# Exploring a minibinder for the thioesterase PaaI

The target is hydroxyphenylacetyl-CoA thioesterase PaaI from Actinomycetes.

Target sequence: MTTPTLPPATQDLLTRDHCARTNGITVHEAGPGYSLLSMTVRPDMLNSHGICHGGLIFLLADTALAYAANDGAVPTVSTGASILYLSPARPGDTLTAACRATHQGPKAGVYDVTVTAQDNTTIATFRGQSLRTGSVTRDR

Starting minibinder: SVVVPVLNSAEALVAFRLARRLLEERLGAKVTGPGFVTEGGRLVGLEIFPRPPGVEDDDDSEEAREARAETAERAEDVAREVEAALAERRRAQ

Predicted starting complex, target first:
Amino acid sequence: MTTPTLPPATQDLLTRDHCARTNGITVHEAGPGYSLLSMTVRPDMLNSHGICHGGLIFLLADTALAYAANDGAVPTVSTGASILYLSPARPGDTLTAACRATHQGPKAGVYDVTVTAQDNTTIATFRGQSLRTGSVTRDR
Amino acid sequence: SVVVPVLNSAEALVAFRLARRLLEERLGAKVTGPGFVTEGGRLVGLEIFPRPPGVEDDDDSEEAREARAETAERAEDVAREVEAALAERRRAQ
């Protein structure tokens, strides 16, 4: 298996994404309107019930939106999101987030993220909105 | 869009990478997505949304319609190739 080279814009974001790095989030694919990320659930991510903290599942999904929305043209930020938790994630699970754009306008984008565990269980569904914070630069 | 059946998210990643490369190399097609296809709360497939190069969604010219039709037809071919590659990987394990 060969690992493809991520786009330069994605690599630039990764160099500054301390939160993703600290939480072991891996970006496998990213480009305009799409991303695929993963995160393995560590024992220090568990809530009081012994399952992955919902805030970290949200972080994974929101990070997936960020990489799908930031194509290197202008800074883009999340402006709202909702998440529905469908099944618990347990220690040792590898969670995969698949993000797709459902709307990409000049200022705002809307993204759906589905988070699944390695056994195919759907962990969460997420919808978020992004906002471009400057002038759009044409993608190289 | 096209759907590739997958056994799990690891296969979905392989499928996406291969499909995206084949679509880009053969057609110059861009991809918006992937989408996970779920049934009964379980992952069963990967949906891929290819777009022909240089064609806007609101372009209804004859050239745009032809480009979309060609992209859709080739994307079906790509999906079949990806599905075959996944099946081969399963046998090699």

Every structure and outcome here is a computed prediction, unconfirmed by experiment.

## 1. What does V3T do to the starting design?

Result: V3T is predicted to be helpful and becomes the baseline, the design that later candidates build on. Neither valine nor threonine at this first-strand position steadily touches the target, so local contacts don't explain the gain. Elsewhere, binder Arg20 gains a hydrogen bond to target Tyr34, and some packing shifts.

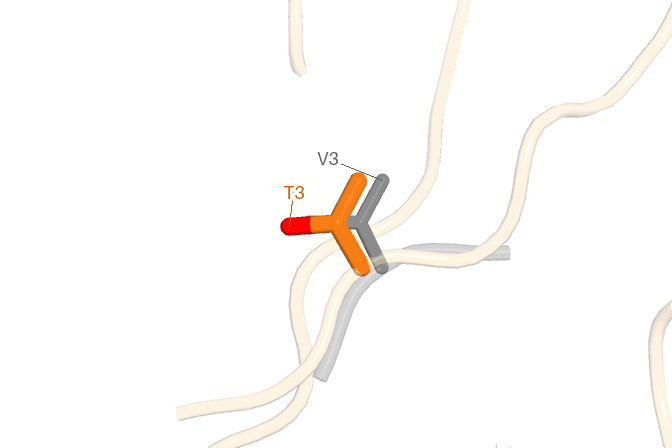
V3T, with the old side chain gray and the new one orange; target residues, blue in close-ups, are too distant to appear. The close-ups each come from a single predicted structure, whose polar contacts are dashed; the description keeps to bonds found in a majority of the models.

## 2. How does R17D + R51E fare?

Result: The pair is predicted to be harmless but no better, so the baseline stays. In the binder's first helix, Arg17 forms a salt bridge with target Glu29 and a hydrogen bond to the backbone of target His28. Aspartate gives these up and puts a negative charge near Glu29, while binder position 51 makes no lasting contact. The contacts leave this tolerance unexplained.

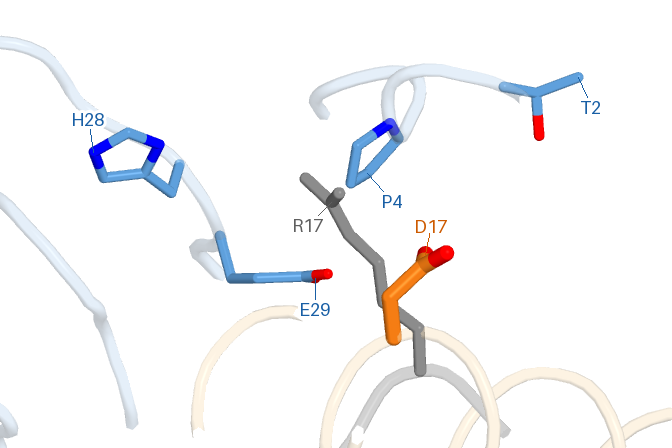
R17D beside target Pro4, His28 and Glu29.

## 3. What happens with T32W + T38S + D57Q?

Result: This candidate underperforms in silico and is dropped. On the binder's second strand, Ser38 gains a hydrogen bond to target Thr122, but bulky Trp32 only grazes the target, as does the binder's loop residue Gln57. Binder Arg20 loses its bond to target Tyr34. No single replacement can be blamed.

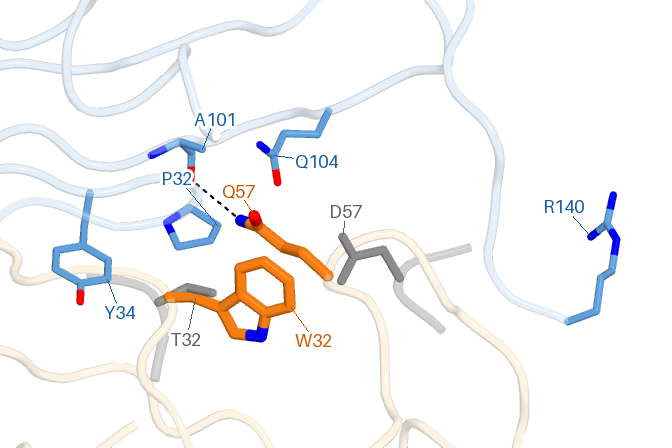
T32W and D57Q with target Pro32, Tyr34, Ala101 and Gln104.

## 4. What is the effect of R17L?

Result: R17L is predicted to be very harmful, and the binder can no longer be placed reliably. Leucine cannot reproduce arginine's polar bonds to target His28 and Glu29. Since the aspartate candidate holds level, this spot may prefer a polar side chain without strictly needing a positive one.

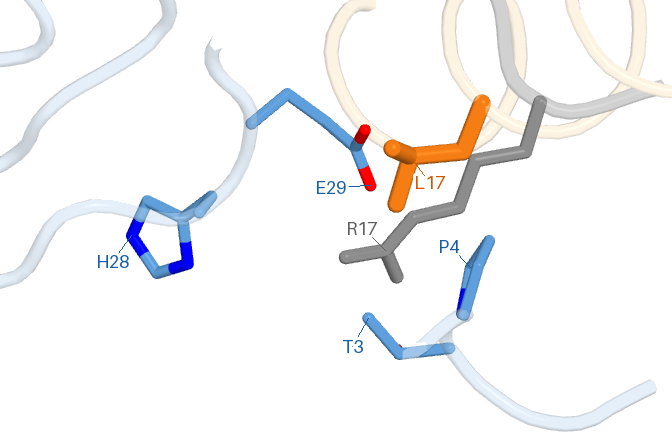
R17L near target Pro4, His28 and Glu29.

## 5. How does L13P + P34A + E56D compare?

Result: It roughly matches the baseline in silico and is not kept. Binder Pro13 still rests against target His28 but loses leucine's contacts with Glu29 and Leu36. Binder Ala34 gives up proline's packing against target Tyr34 and Leu36. New hydrogen bonds from binder Ser9 may compensate, as may the loss of a like-charge pairing between binder position 56 and target Asp139.

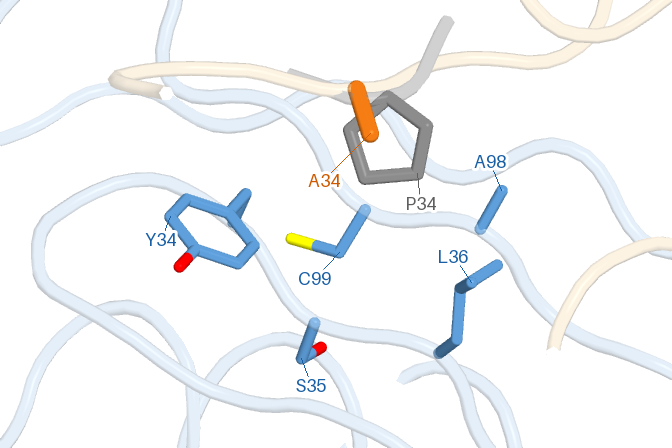
P34A with target Tyr34, Leu36 and Cys99.

## 6. What comes of S9P + E56A?

Result: The pair outperforms the baseline in silico and is carried forward. In the binder's first helix, Pro9 trades serine's hydrogen bond to target Thr96 for broader packing across Thr96, Thr116, Ala117 and Gln118. Its compact ring plausibly suits this junction of strands and loop. Binder Ala56 removes a negative charge near target Asp139, so either replacement could contribute.

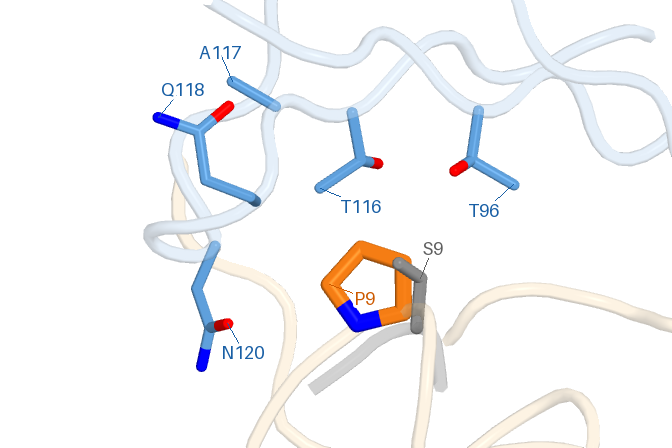
S9P among target Thr96, Thr116, Ala117 and Gln118.

## 7. What does R26Q do?

Result: R26Q is predicted to be harmless, with no real gain, and the baseline stands. Neither side chain at this first-helix position has a lasting contact with the target, which may be why the charge matters little.

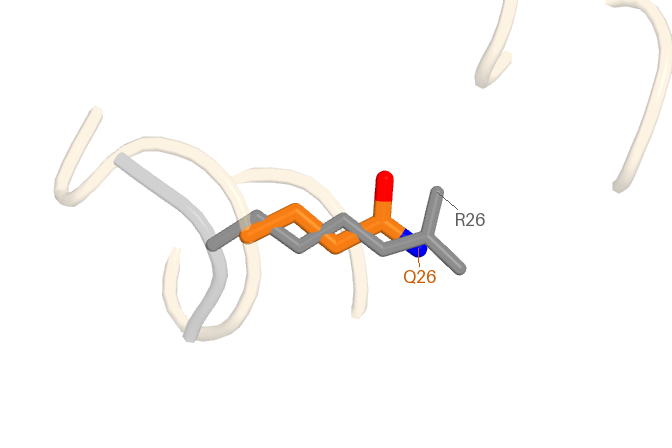
R26Q, with no target residue close enough to show.

## 8. How does P9I + F36W fare?

Result: This candidate underperforms badly in silico. Binder Ile9 loses proline's contacts with target Ala117 and Gln118. On the binder's second strand, Phe36 lies across target Leu36, Thr96, Ala98, Thr114 and Thr116; tryptophan loses Thr96 and hydrogen-bonds to Thr116 instead of packing against it. The larger ring may fit less well, though the replacements cannot be separated.

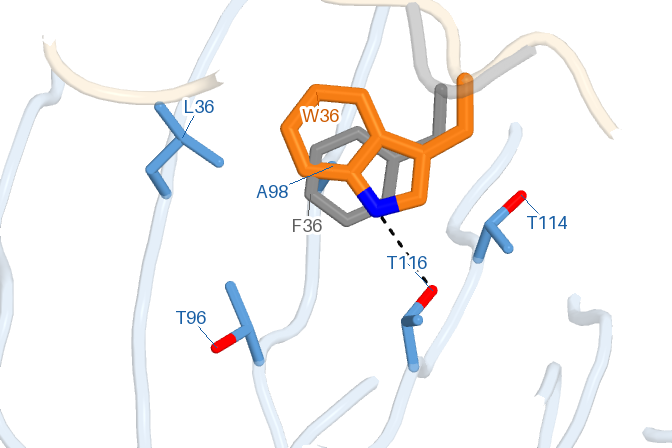
F36W with target Leu36, Thr96, Ala98, Thr114 and Thr116.

## 9. What happens with G33S + T38W + L43A?

Result: The combination is predicted to be severely harmful and yields no trustworthy binding arrangement. In the baseline, binder Gly33 and Thr38 only brush the target, while third-strand Leu43 nestles against target Thr116 and Asn120. Added bulk at positions 33 and 38, or lost bulk at 43, could be responsible.

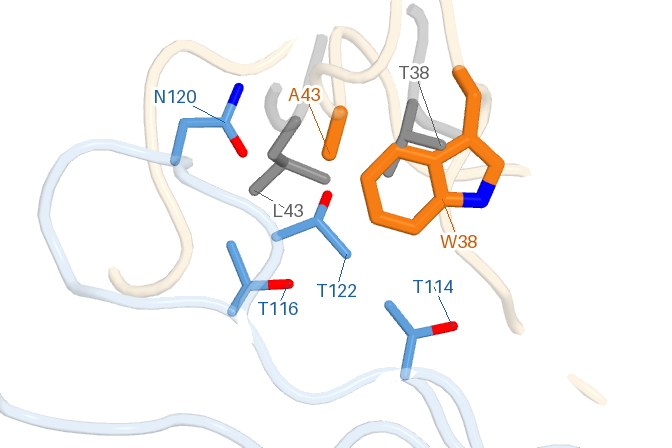
L43A and T38W near target Thr114, Thr116, Asn120 and Thr122.

## 10. How does P9L + F16K compare?

Result: It underperforms in silico, and the binder sits differently. Binder Leu9 meets target His28, Leu36 and Thr96, leaving the stretch from Thr116 to Gln118. On the same helix, Lys16 forms a salt bridge with target Glu29 but loses phenylalanine's packing against Glu29 and Tyr34. The new charge pair apparently cannot offset the other changes.

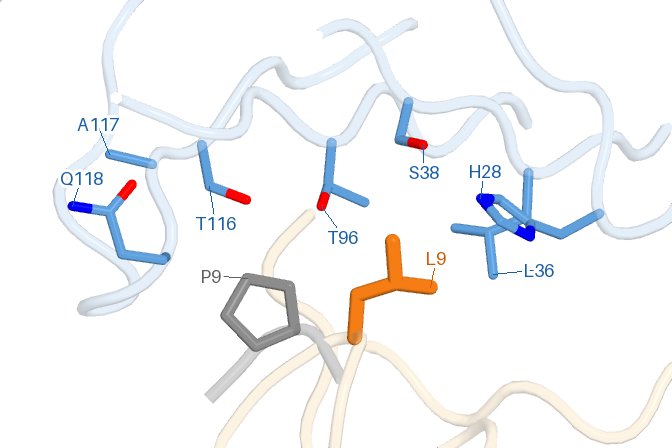
P9L with target His28, Leu36, Thr96 and Thr116.

## 11. What comes of N8L + L43H?

Result: The pair is predicted to be very harmful, leaving the binder's placement uncertain. In the baseline, binder loop residue Asn8 skims target Gln118 and Asn120, and binder Leu43 holds Asn120 through backbone hydrogen bonds and packing. Polar histidine may be a poor substitute, but N8L could also be responsible.

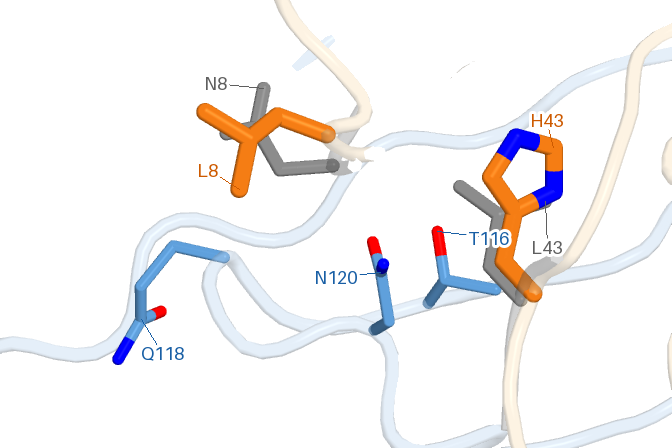
L43H and N8L beside target Thr116, Gln118 and Asn120.

## 12. What is the effect of P9E?

Result: P9E underperforms by a wide margin in silico, with no dependable model of the complex. As a lone replacement, it shows that binder position 9 matters. A flexible, charged side chain probably suits the patch around target Thr96 and Thr116 less well than compact proline or serine.

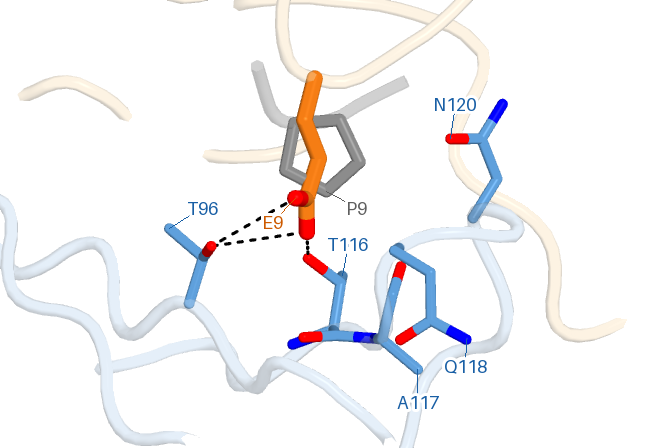
P9E near target Thr96, Thr116, Ala117 and Gln118.

## 13. What does R17I do?

Result: R17I is predicted to be harmful. Isoleucine still touches target Glu29, but the salt bridge and the hydrogen bond to target His28 disappear, as does binder Arg20's bond to target Tyr34. As with leucine, a hydrophobic side chain seems ill suited to this polar spot.

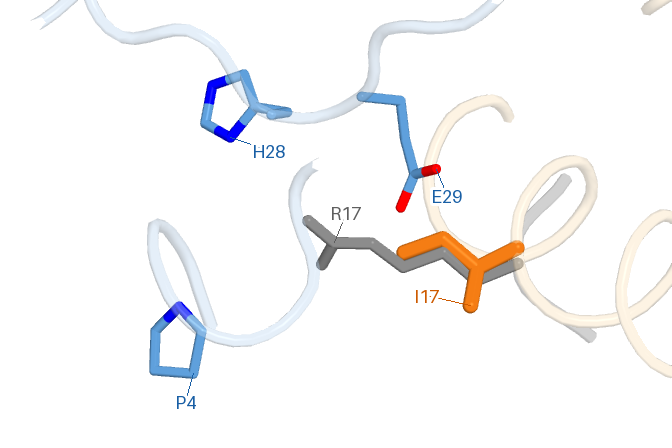
R17I beside target Pro4, His28 and Glu29.

## 14. How does L7P fare?

Result: L7P underperforms in silico. This binder loop position keeps its backbone hydrogen bond to target Asn120, but binder Pro9 and Leu43 lose their packing against target Thr116. A stiffer loop may nudge them out of place.

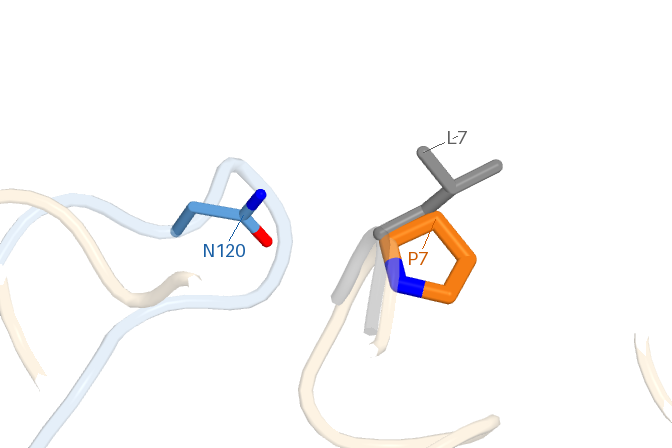
L7P next to target Asn120.

## 15. What happens with G35R?

Result: G35R is predicted to be helpful and joins the baseline. Glycine at this second-strand position has no steady target contact, and arginine brings a positive charge near target Arg100. That would ordinarily be repulsive, so the contacts don't account for the gain.

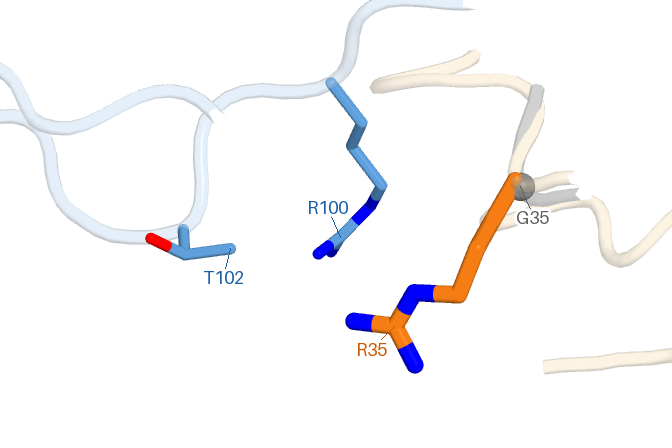
G35R with target Arg100 and Thr102.

## 16. How does A10E + P50Y + E66A compare?

Result: This candidate outperforms in silico and becomes the baseline. The replacements lie in the binder's first helix, third strand and second helix, respectively, without stable target contacts before or after. Target Leu36 gains packing from binder Leu13 and loses it from binder Phe36, but the cause of the improvement is unclear.

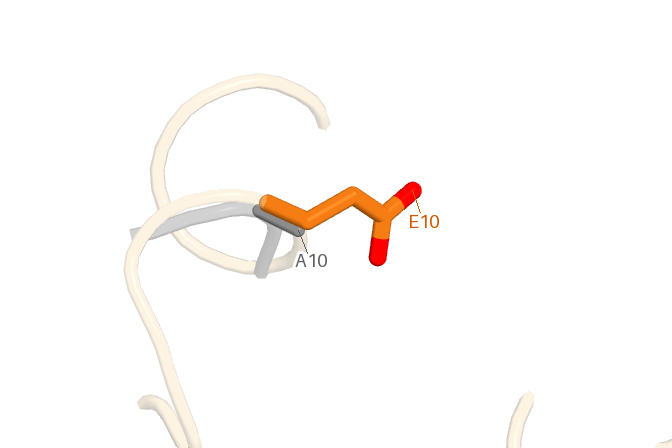
A10E, with no target residue near enough to draw.

## 17. What is the effect of F16N?

Result: F16N is predicted to be highly harmful. Binder Phe16 spans target Glu29, Tyr34 and Leu36, whereas the smaller, polar asparagine reaches only Leu36. Neighboring binder Arg17 also loses its salt bridge and hydrogen bond, suggesting that the ring both covers this surface and helps position the helix.

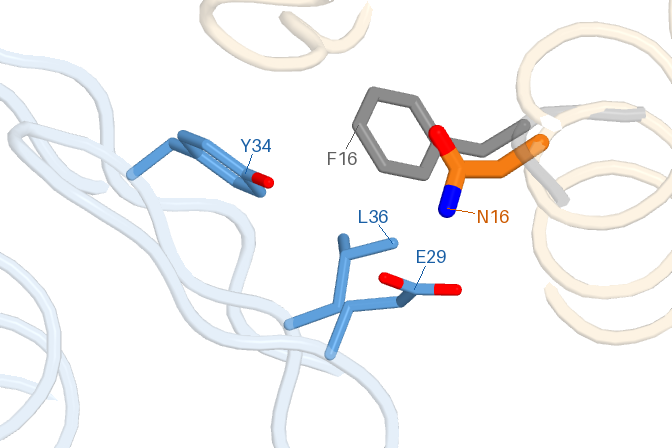
F16N with target Glu29, Tyr34 and Leu36.

## 18. What does G33M do?

Result: G33M underperforms sharply in silico. Where glycine on the binder's second strand only skims target Tyr34 and Arg100, methionine packs against them. Other contacts also appear, but binder Phe49 loses target Arg100 and binder Leu13 loses target Leu36. The added bulk may disturb a better arrangement.

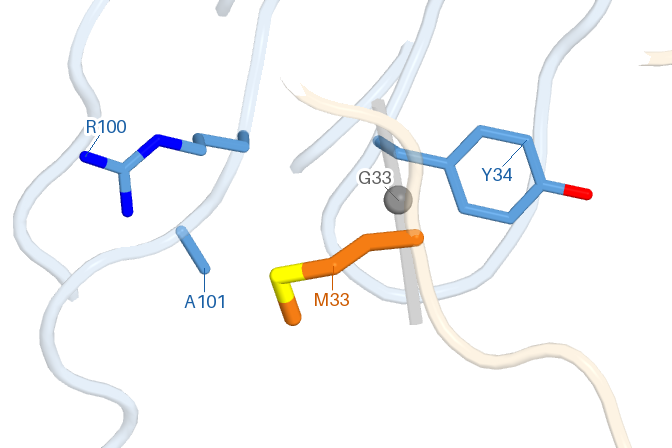
G33M beside target Tyr34, Arg100 and Ala101.

## What this target wants from a binder

The best design is candidate 16, carrying V3T + S9P + A10E + G35R + P50Y + E56A + E66A. It far outperforms the starting design in silico, and its interface is predicted with confidence.

Final sequence: SVTVPVLNPEEALVAFRLARRLLEERLGAKVTGPRFVTEGGRLVGLEIFYRPPGVADDDDSEEARAARAETAERAEDVAREVEAALAERRRAQ

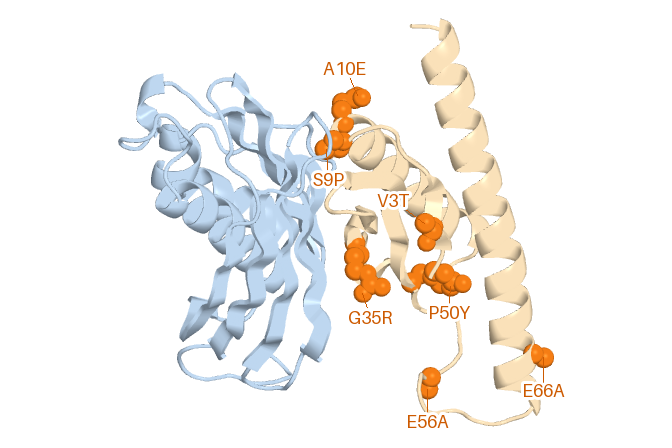
The final complex, with the target pale blue, the binder pale orange and side chains that differ from the start as orange spheres.

The predictions favor close packing across the target's strands. On the binder's first helix, that means compact Pro9 against target Thr96 and Thr116 to Gln118, and aromatic Phe16 over target Glu29, Tyr34 and Leu36. Binder Arg17 and Arg20 add salt bridges to target Glu29, although polarity may matter more than charge at position 17.

On the binder's strands, Phe36 covers the threonine-rich patch around target Ala98, and Leu43 meets target Thr116 and Asn120. Both look worth keeping, though they are only replaced alongside other residues. The backbones of binder Leu7, Gly41 and Leu43 hydrogen-bond to the target loop holding Asn120 and Thr122.

The predictions disfavor proline at binder position 7, glutamate at 9, a small polar residue at 16, aliphatic side chains at 17 and bulk at 33. They favor preserving this interface while exploring positions outside it, where gains can appear without any direct contact.